The target is a bacterial DUF4365 domain-containing protein: MFDYGIDGEVEFRDNSGQPSGRKIYVQLKSGNSYLRTRRSDGREIFDVKHERHLEYWLSQPVDVFLVIRQTDERTGEQTIRWMNVTSYLKNRSDKQSRQIVFDGEPLTMKAVWTLRDDYFPRRSSS

The starting binder is a nanobody: QVQLVESGGGLVQAGGSLRLSCAASGSTEPFSWEGWYRQAPGKQRELVAAILAGLLIIYADSVKGRFTLSRDNAKNTVYLQMNSLKPEDTAVYYCNVVVRREYWGQGTQVTVSS

Modelled complex:
Amino acid sequence: MFDYGIDGEVEFRDNSGQPSGRKIYVQLKSGNSYLRTRRSDGREIFDVKHERHLEYWLSQPVDVFLVIRQTDERTGEQTIRWMNVTSYLKNRSDKQSRQIVFDGEPLTMKAVWTLRDDYFPRRSSS
Amino acid sequence: QVQLVESGGGLVQAGGSLRLSCAASGSTEPFSWEGWYRQAPGKQRELVAAILAGLLIIYADSVKGRFTLSRDNAKNTVYLQMNSLKPEDTAVYYCNVVVRREYWGQGTQVTVSS
């Protein structure tokens, strides 16, 4: 069994408050070893060992979000950031790279609601 | 300073149920992370279930369908409902939360006899 599992899913409610069937998947990584700073440009990089891991994420029926939980070892402060890795992989120019440039934002209630609103945009009103 | 009080552990026969509670005090800010880990003798501590950003709930594969994580906002308390317990669920269960820093409860023992 490959260790590329999905750690969780979220189903959004529609504008009537009912289950919508629209979901995202979440892959969680906790620890300080999952991101490295690339020396050439200072970007944070998530390294993928095998191309089939990227293919697995792209093959999912819904978008996969990579969630990375880190600890600042100097202060003990925790950061939890997330990134739509499906969209990233589809839109990047170097499709074969096993380096993911991690531009995740803080995982907050506001960020989750913003994503939900993208699935259920309000119609233009008159 | 966040303080966590865990309760609800104990001895139960296989197939039984327990509900663990983790009451938090000392913070009015929303938790970015809240959930449960467990550690069996001789094994590494593992994630059981967590609520991320108060909205996203994740479960370890070994507990999906049997355990339910929930919270009571008024009591600032997280619950782990554990049904259909198996001997392999035997462990010390730890509450873990993050506001800005990580906080751990003292641990509560769950023992499932066959």

The site spans a sheet, a helix and nearby loops. The nanobody's CDR1 sets Trp33 against the target's Leu28, Arg69 and Ile80. CDR2 runs from the target's Asp7–Val10 strand past Trp82 to the Leu107–Thr108 loop and the helix bearing Met109, Val112 and Trp113. CDR3 lies along the target's Thr75–Gln78 and reaches Arg69. Numbering is sequential along each chain, with no antibody scheme, and every mutation is in the binder. All structures here are modeled, so each binding effect is a prediction, not a measurement.

Is binding to the target diminished in the Leu55Glu, Arg101His variant, relative to the start? No, it is predicted to be enhanced, and this becomes the current lead. In CDR2, Leu55 lies against the target's Met109, Val112 and Trp113. Glutamate keeps the last two and adds a hydrogen bond to Trp113, which leucine's side chain cannot make. In CDR3, histidine trades arginine's hydrogen bond to the target's Thr75 backbone for one to Gly76 and also touches Glu77. Either mutation could supply the gain.

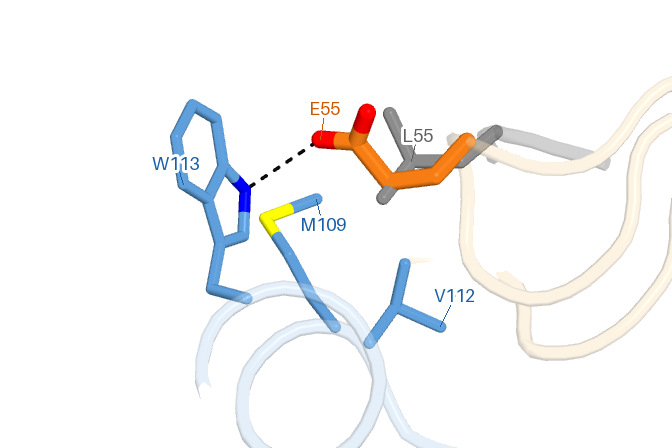
Leu55Glu beside Met109, Val112 and Trp113, with the old side chain gray, the new one orange and target residues blue. Here and below, any dashes link polar atoms that lie close in one sampled model; the text goes by what most predictions agree on, which may be fewer bonds.

Does the Trp33Asp, Leu52Tyr variant bind less well than the current lead? Yes, far less well in the prediction, which finds no reliable placement for the binder. Aspartate puts a small charged group where tryptophan covers the target's greasy Leu28 and Ile80, while tyrosine may crowd CDR2's contact with Leu107. Both are plausible causes.

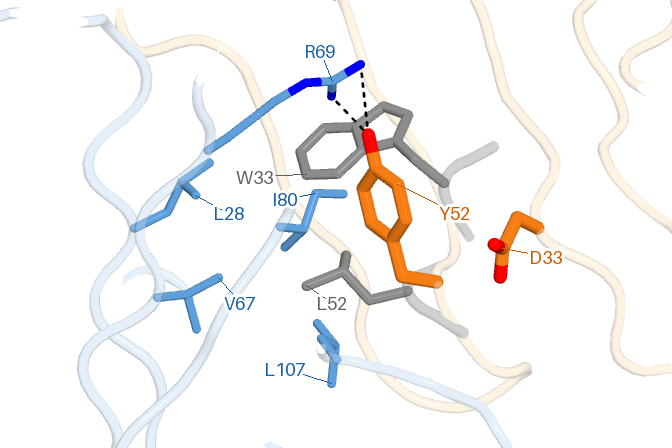
Leu52Tyr and Trp33Asp with the target's Leu28, Val67, Arg69, Ile80 and Leu107.

Is Ala53Ile with Ile57Val likely to strengthen binding? No, it is predicted to weaken it. Isoleucine extends alanine's contacts with the target's Leu107 and Thr108 to Met109 and Val112, but the binder's Glu55 stops resting on Trp113. Position 57 only grazes the target either way. The added bulk at 53 may displace its CDR2 neighbor.

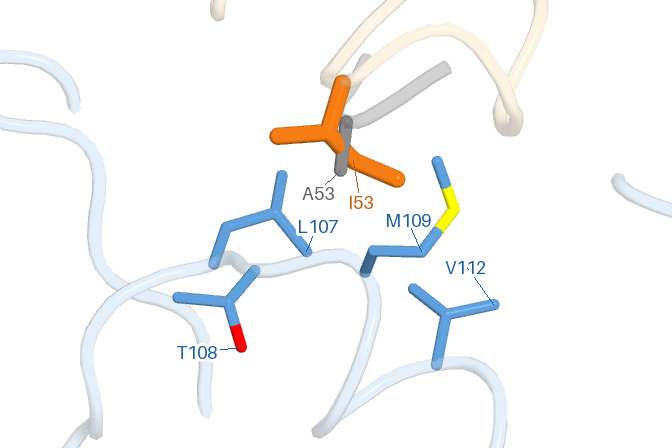
Ala53Ile with the target's Leu107, Thr108, Met109 and Val112.

Weaker or stronger: the binder with Trp33Phe and Ile58Phe? Stronger, by prediction, and it becomes the current lead. Phe33 keeps the target's Arg69 and Ile80 but gives up Leu28, which the binder's framework Leu47 now touches. Phe58 adds Gly8 to isoleucine's contacts with Asp7 and Val26; a flat ring can lie close over a glycine. The binder's Leu56 also reaches Phe12, and its Tyr59 forms a backbone hydrogen bond with Glu9. Together, the mutations seem to seat CDR2 better along the target's strand.

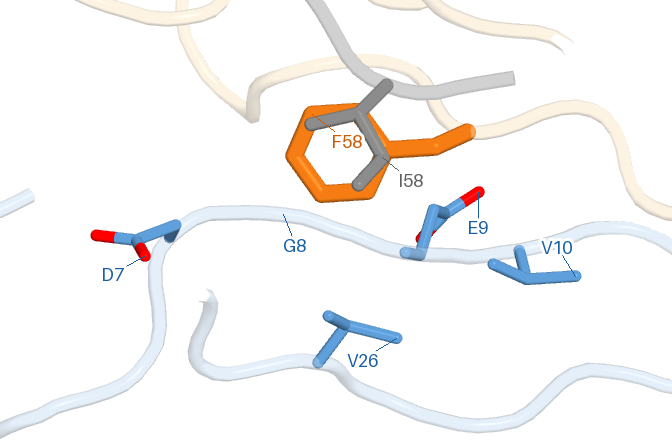
Ile58Phe with the target's Asp7, Gly8, Glu9, Val10 and Val26.

Would you keep the Ser32Asn, Leu56Ile variant or drop it? Drop it; predicted binding suffers badly. CDR1 position 32 remains marginal, but Ile56 loses the target's Phe12 and Val112, keeping Val10 and Trp82 and picking up Val26. Backbone hydrogen bonds from the binder's Tyr59 and Asp61 to Glu9 and Asp7 also vanish. Isoleucine branches nearer the backbone than leucine and may fit this hydrophobic pocket poorly.

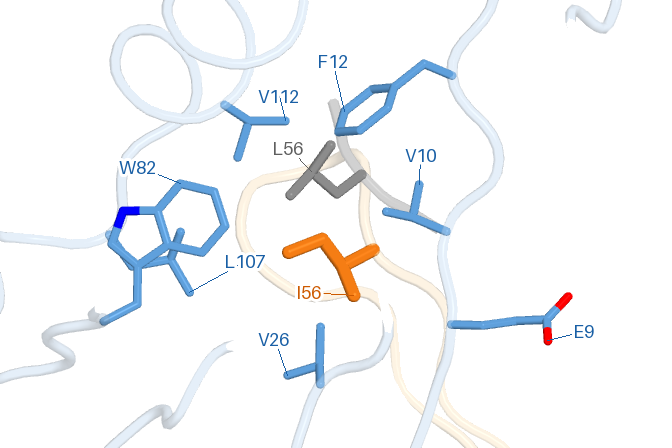
Leu56Ile among target residues including Val10, Phe12, Val26, Trp82 and Val112.

Is binding diminished in the Glu55Val, Glu102Leu variant? Yes, the prediction has it greatly diminished, with no trustworthy arrangement of the complex. Valine cannot repeat Glu55's hydrogen bond to the target's Trp113. In CDR3, leucine cannot replace Glu102's salt bridge to Arg69 or its hydrogen bond to Gln78. Losing polar anchors at both ends of the site probably explains the result.

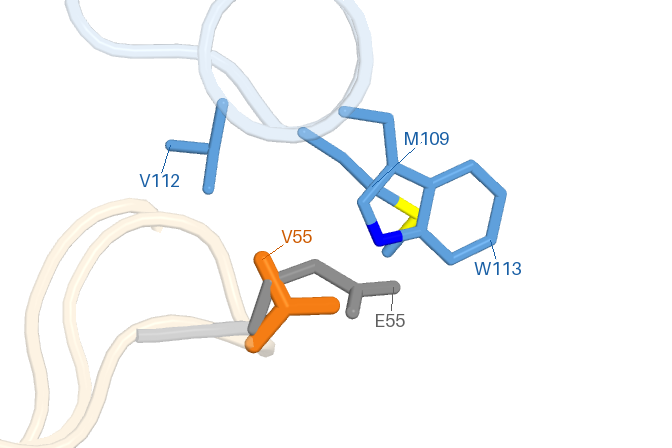
Glu55Val with the target's Met109, Val112 and Trp113.

Does the Phe58Ser, His101Asn variant bind less well than the current lead? Yes, it is expected to bind much less well. Serine abandons the ring's contacts with the target's Asp7, Gly8 and Val26 and touches Leu28 instead. Asn101 retains only Glu77, losing Gly76 and the current lead's hydrogen bond to the Thr75 backbone. New contacts elsewhere suggest a shifted binder, whose Glu55 no longer hydrogen-bonds to Trp113.

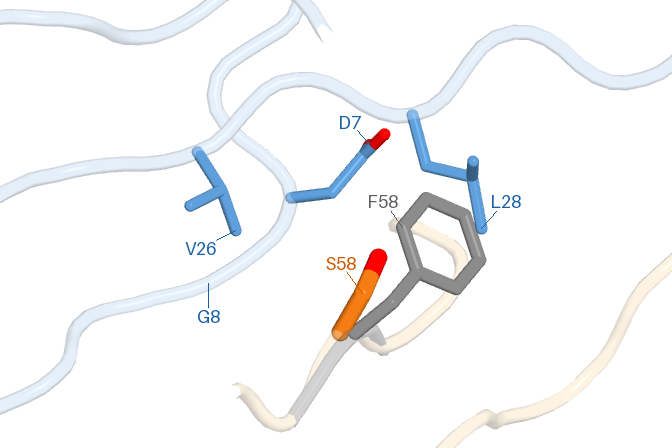
Phe58Ser with the target's Asp7, Gly8, Val26 and Leu28, the old binder laid onto the new pose.

Is Phe33Leu with Arg100Lys likely to strengthen binding? No, the models point to weaker binding. Leucine holds the target's Ile80 but loses Arg69, perhaps because an aromatic face suits arginine's flat charged group. In CDR3, lysine preserves the backbone hydrogen bond with Gln78 but loses arginine's contact with Glu77. CDR2 gains contacts with the target's Arg13 while slipping from Val26.

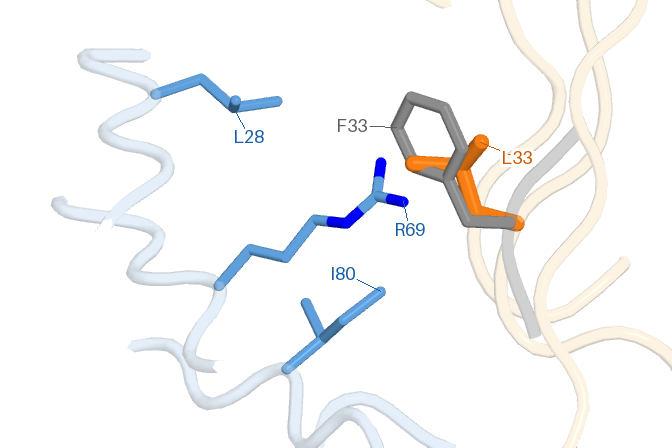
Phe33Leu with the target's Leu28, Arg69 and Ile80.

Weaker or stronger: the binder with Phe33Met and Ala53Ser? Much weaker, as predicted. Methionine still touches the target's Arg69 and Ile80, and serine keeps Thr108 while exchanging alanine's nonpolar contact with Leu107 for a hydrogen bond to its backbone. The binder's Arg100 loses Glu77. These modest changes do not readily explain so large a drop.

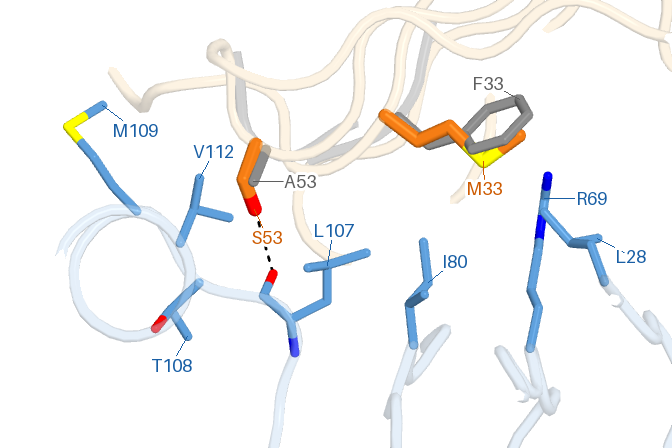
Ala53Ser and Phe33Met with target residues including Arg69, Ile80, Leu107 and Thr108.

Would you keep the Leu52Ile, Leu56Met variant or drop it? Drop it; computed binding falls steeply. Ile52 still meets the target's Leu107, and Met56 touches the same Val10, Phe12, Trp82 and Val112 as leucine. Only the contact between the binder's Ala53 and Leu107 disappears. The contacts leave the loss largely unexplained, though side-chain shape may matter as much as hydrophobicity here.

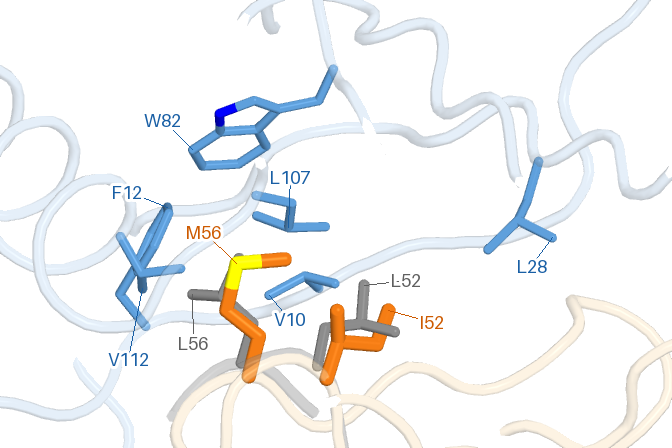
Leu56Met and Leu52Ile with target residues including Val10, Phe12, Trp82, Leu107 and Val112.

Is binding diminished in the Ile57Phe, Arg100Gly variant? Yes, it is predicted to be diminished. Like isoleucine, the ring at 57 merely brushes the target's strand. Glycine maintains the backbone hydrogen bond with Gln78 but has no side chain to lay against Glu77, and its flexibility may loosen CDR3.

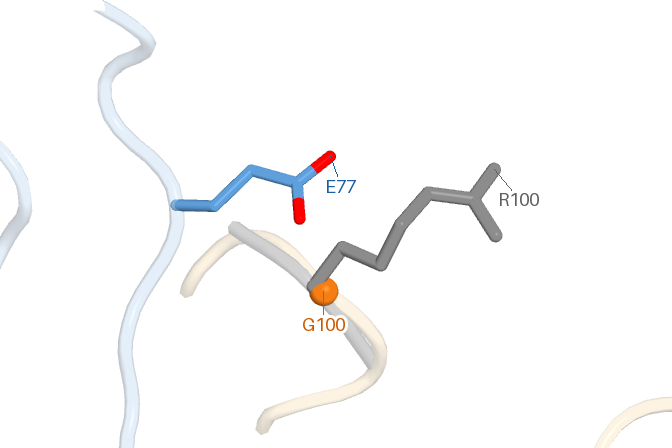
Arg100Gly beside the target's Glu77.

Does the Ser32Leu, Leu52Ala variant bind less well than the current lead? Yes, far less well in the models. Leu32 makes fuller contact with the target's Ile80 than serine does, but Ala52 scarcely reaches Leu107. The binder's Leu56 picks up Leu107, while its Phe58 loses Gly8 and its Tyr59 loses the backbone bond to Glu9. CDR2 may be rearranging around the space that leucine leaves.

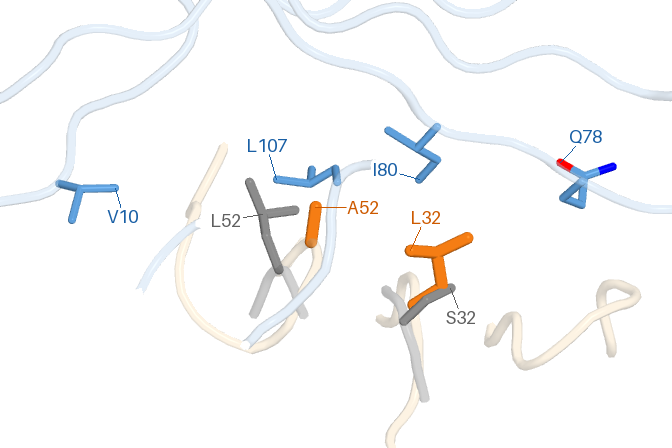
Ser32Leu and Leu52Ala with the target's Val10, Gln78, Ile80 and Leu107.

Is Ala53Tyr with Phe58Ile likely to strengthen binding? No, it is expected to weaken it greatly. Tyrosine spreads from the target's Leu107 and Thr108 onto Met109 and Val112, and the binder's Glu55 loses Met109, again suggesting crowding. Ile58 keeps Gly8 and Val26 but swaps Asp7 for Val10, and the backbone bond from the binder's Asp61 to Asp7 breaks.

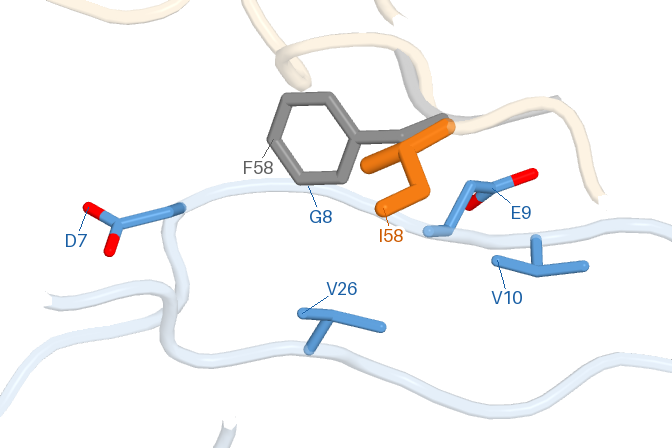
Phe58Ile with the target's Asp7, Gly8, Glu9, Val10 and Val26.

Weaker or stronger: the binder with Gly54Glu and Ile57Thr? Stronger, according to the prediction, and it becomes the current lead. Glycine makes no steady contact, whereas glutamate rests against the target's Met109 at the helix. Threonine skims Glu9, Val10 and Glu11 as isoleucine does, and its hydroxyl may suit that acidic, probably exposed edge. Neither mutation is tested alone, so the credit cannot be assigned.

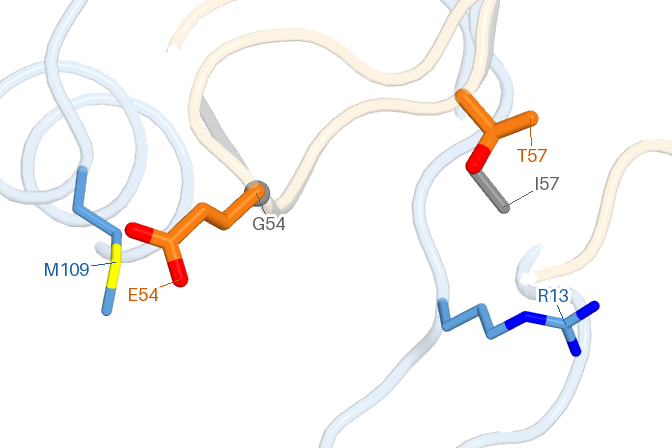
Ile57Thr and Gly54Glu with the target's Arg13 and Met109.

Would you keep the Glu55Thr, Arg100Lys variant or drop it? Drop it; modeled binding suffers heavily. Threonine gives up the target's Met109, Val112 and Trp113, making only a backbone hydrogen bond with Arg13. Though polar, it is probably too short to stand in for glutamate. Lys100 once more keeps the Gln78 backbone bond and loses Glu77.

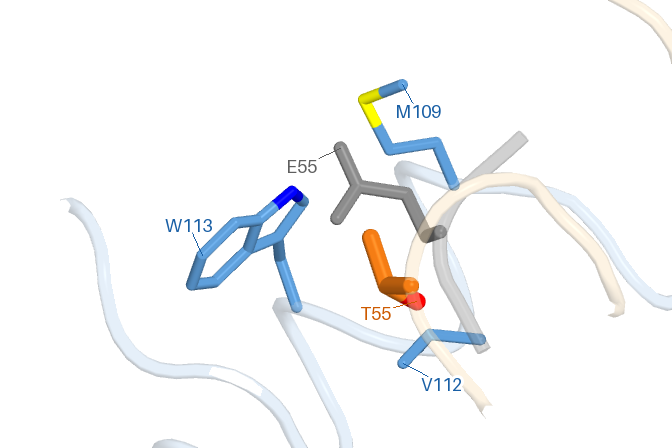
Glu55Thr with the target's Met109, Val112 and Trp113.

Is binding diminished in the Ser32Val, Glu102Gln variant? Yes, sharply so in the prediction. Valine, like serine, hardly contacts the target's Ile80. Glutamine still touches Gln78 but loses the hydrogen bond to it, and the salt bridge with Arg69 becomes a plain hydrogen bond. The missing charge is a likely cause, although every variant that enlarges Ser32 has also fared badly.

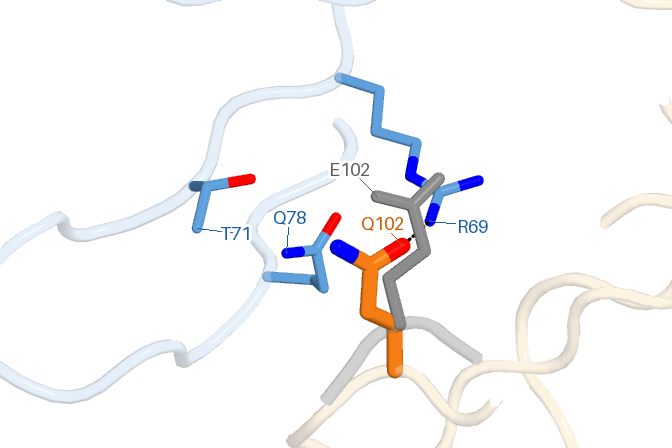
Glu102Gln with the target's Arg69, Thr71 and Gln78.

Does the Ser32Gln, Ala53Tyr variant bind less well than the current lead? Yes, it is computed to bind much less well. Gln32 stays at the fringe of the target's Ile80. Tyr53 hydrogen-bonds to the Leu107 backbone and again reaches Met109 and Val112, but the binder's Glu54 and Glu55 both lose Met109. The ring appears to gain its contacts at their expense.

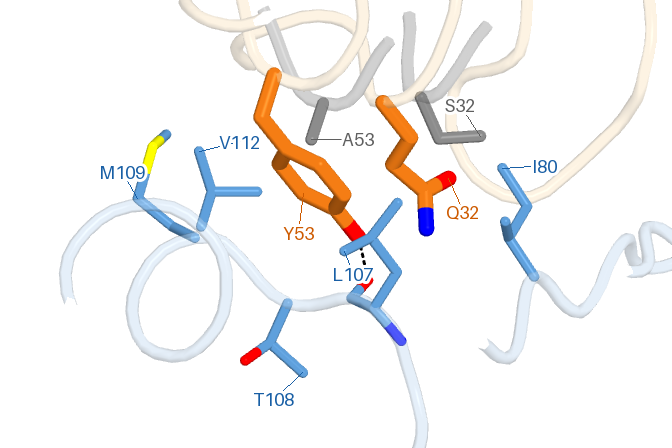
Ala53Tyr and Ser32Gln with the target's Ile80, Leu107, Thr108, Met109 and Val112.

Is Leu56Phe with Arg100Glu likely to strengthen binding? No, predicted binding is far weaker, and the models settle on no dependable complex. Phenylalanine may overfill leucine's pocket among the target's Val10, Phe12, Trp82 and Val112, while glutamate at 100 would bring a like charge near Glu77.

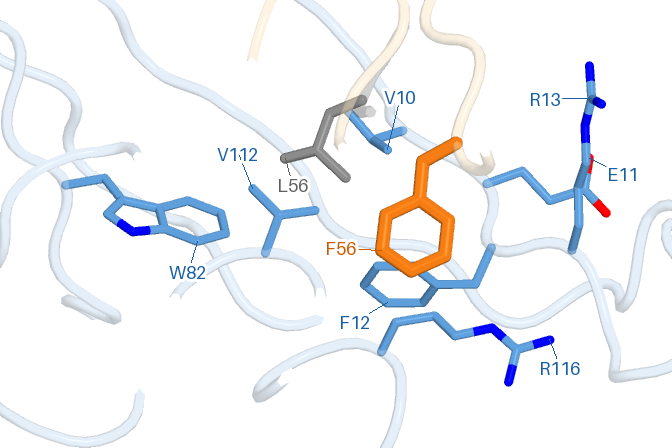
Leu56Phe among target residues including Val10, Phe12, Trp82 and Val112.

The best design carries Trp33Phe, Gly54Glu, Leu55Glu, Ile57Thr, Ile58Phe and Arg101His. Its interface is modeled with confidence, and it is predicted to bind far better than the start: QVQLVESGGGLVQAGGSLRLSCAASGSTEPFSFEGWYRQAPGKQRELVAAILAEELTFYADSVKGRFTLSRDNAKNTVYLQMNSLKPEDTAVYYCNVVVRHEYWGQGTQVTVSS

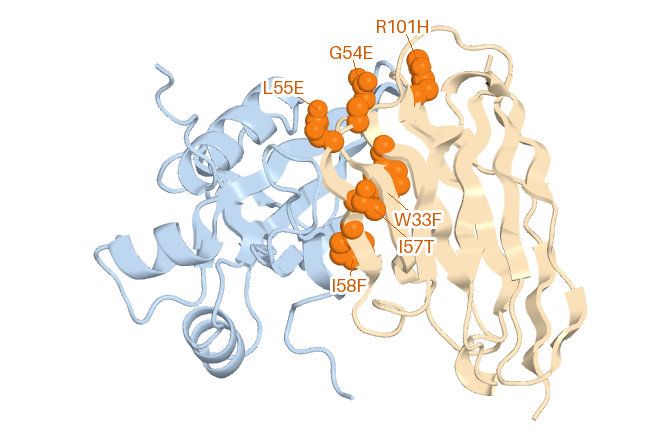
The whole final complex, with the target pale blue, the binder pale orange and the side chains that differ from the start as orange spheres.

Because the mutations come in pairs, the preferences at single positions are inferences. In CDR2, the predictions favor leucine at 56 in the target's Val10, Phe12, Trp82 and Val112 pocket, with leucine at 52 and a small alanine at 53 against Leu107. At the helix they favor glutamates at 54 and 55, long enough to lie on Met109 and, from 55, to hydrogen-bond to Trp113. Along the target's Asp7–Glu11 strand they favor phenylalanine at 58 and threonine at 57, supported by backbone bonds from the binder's Tyr59 and Asp61 and a salt bridge from its Lys64 to Glu9.

Around the target's Arg69, the predictions favor phenylalanine at 33, which also covers Ile80, a negative charge at 102, and hydrogen bonds from the binder's Tyr37 and Asn96. Arginine at 100 and histidine at 101 suit the target's Thr75–Gln78 stretch. The models argue against enlarging 32 or 53, shortening 55, replacing either phenylalanine with a nonaromatic residue, neutralizing 102, or replacing the leucines at 52 and 56, even with similar hydrophobic side chains.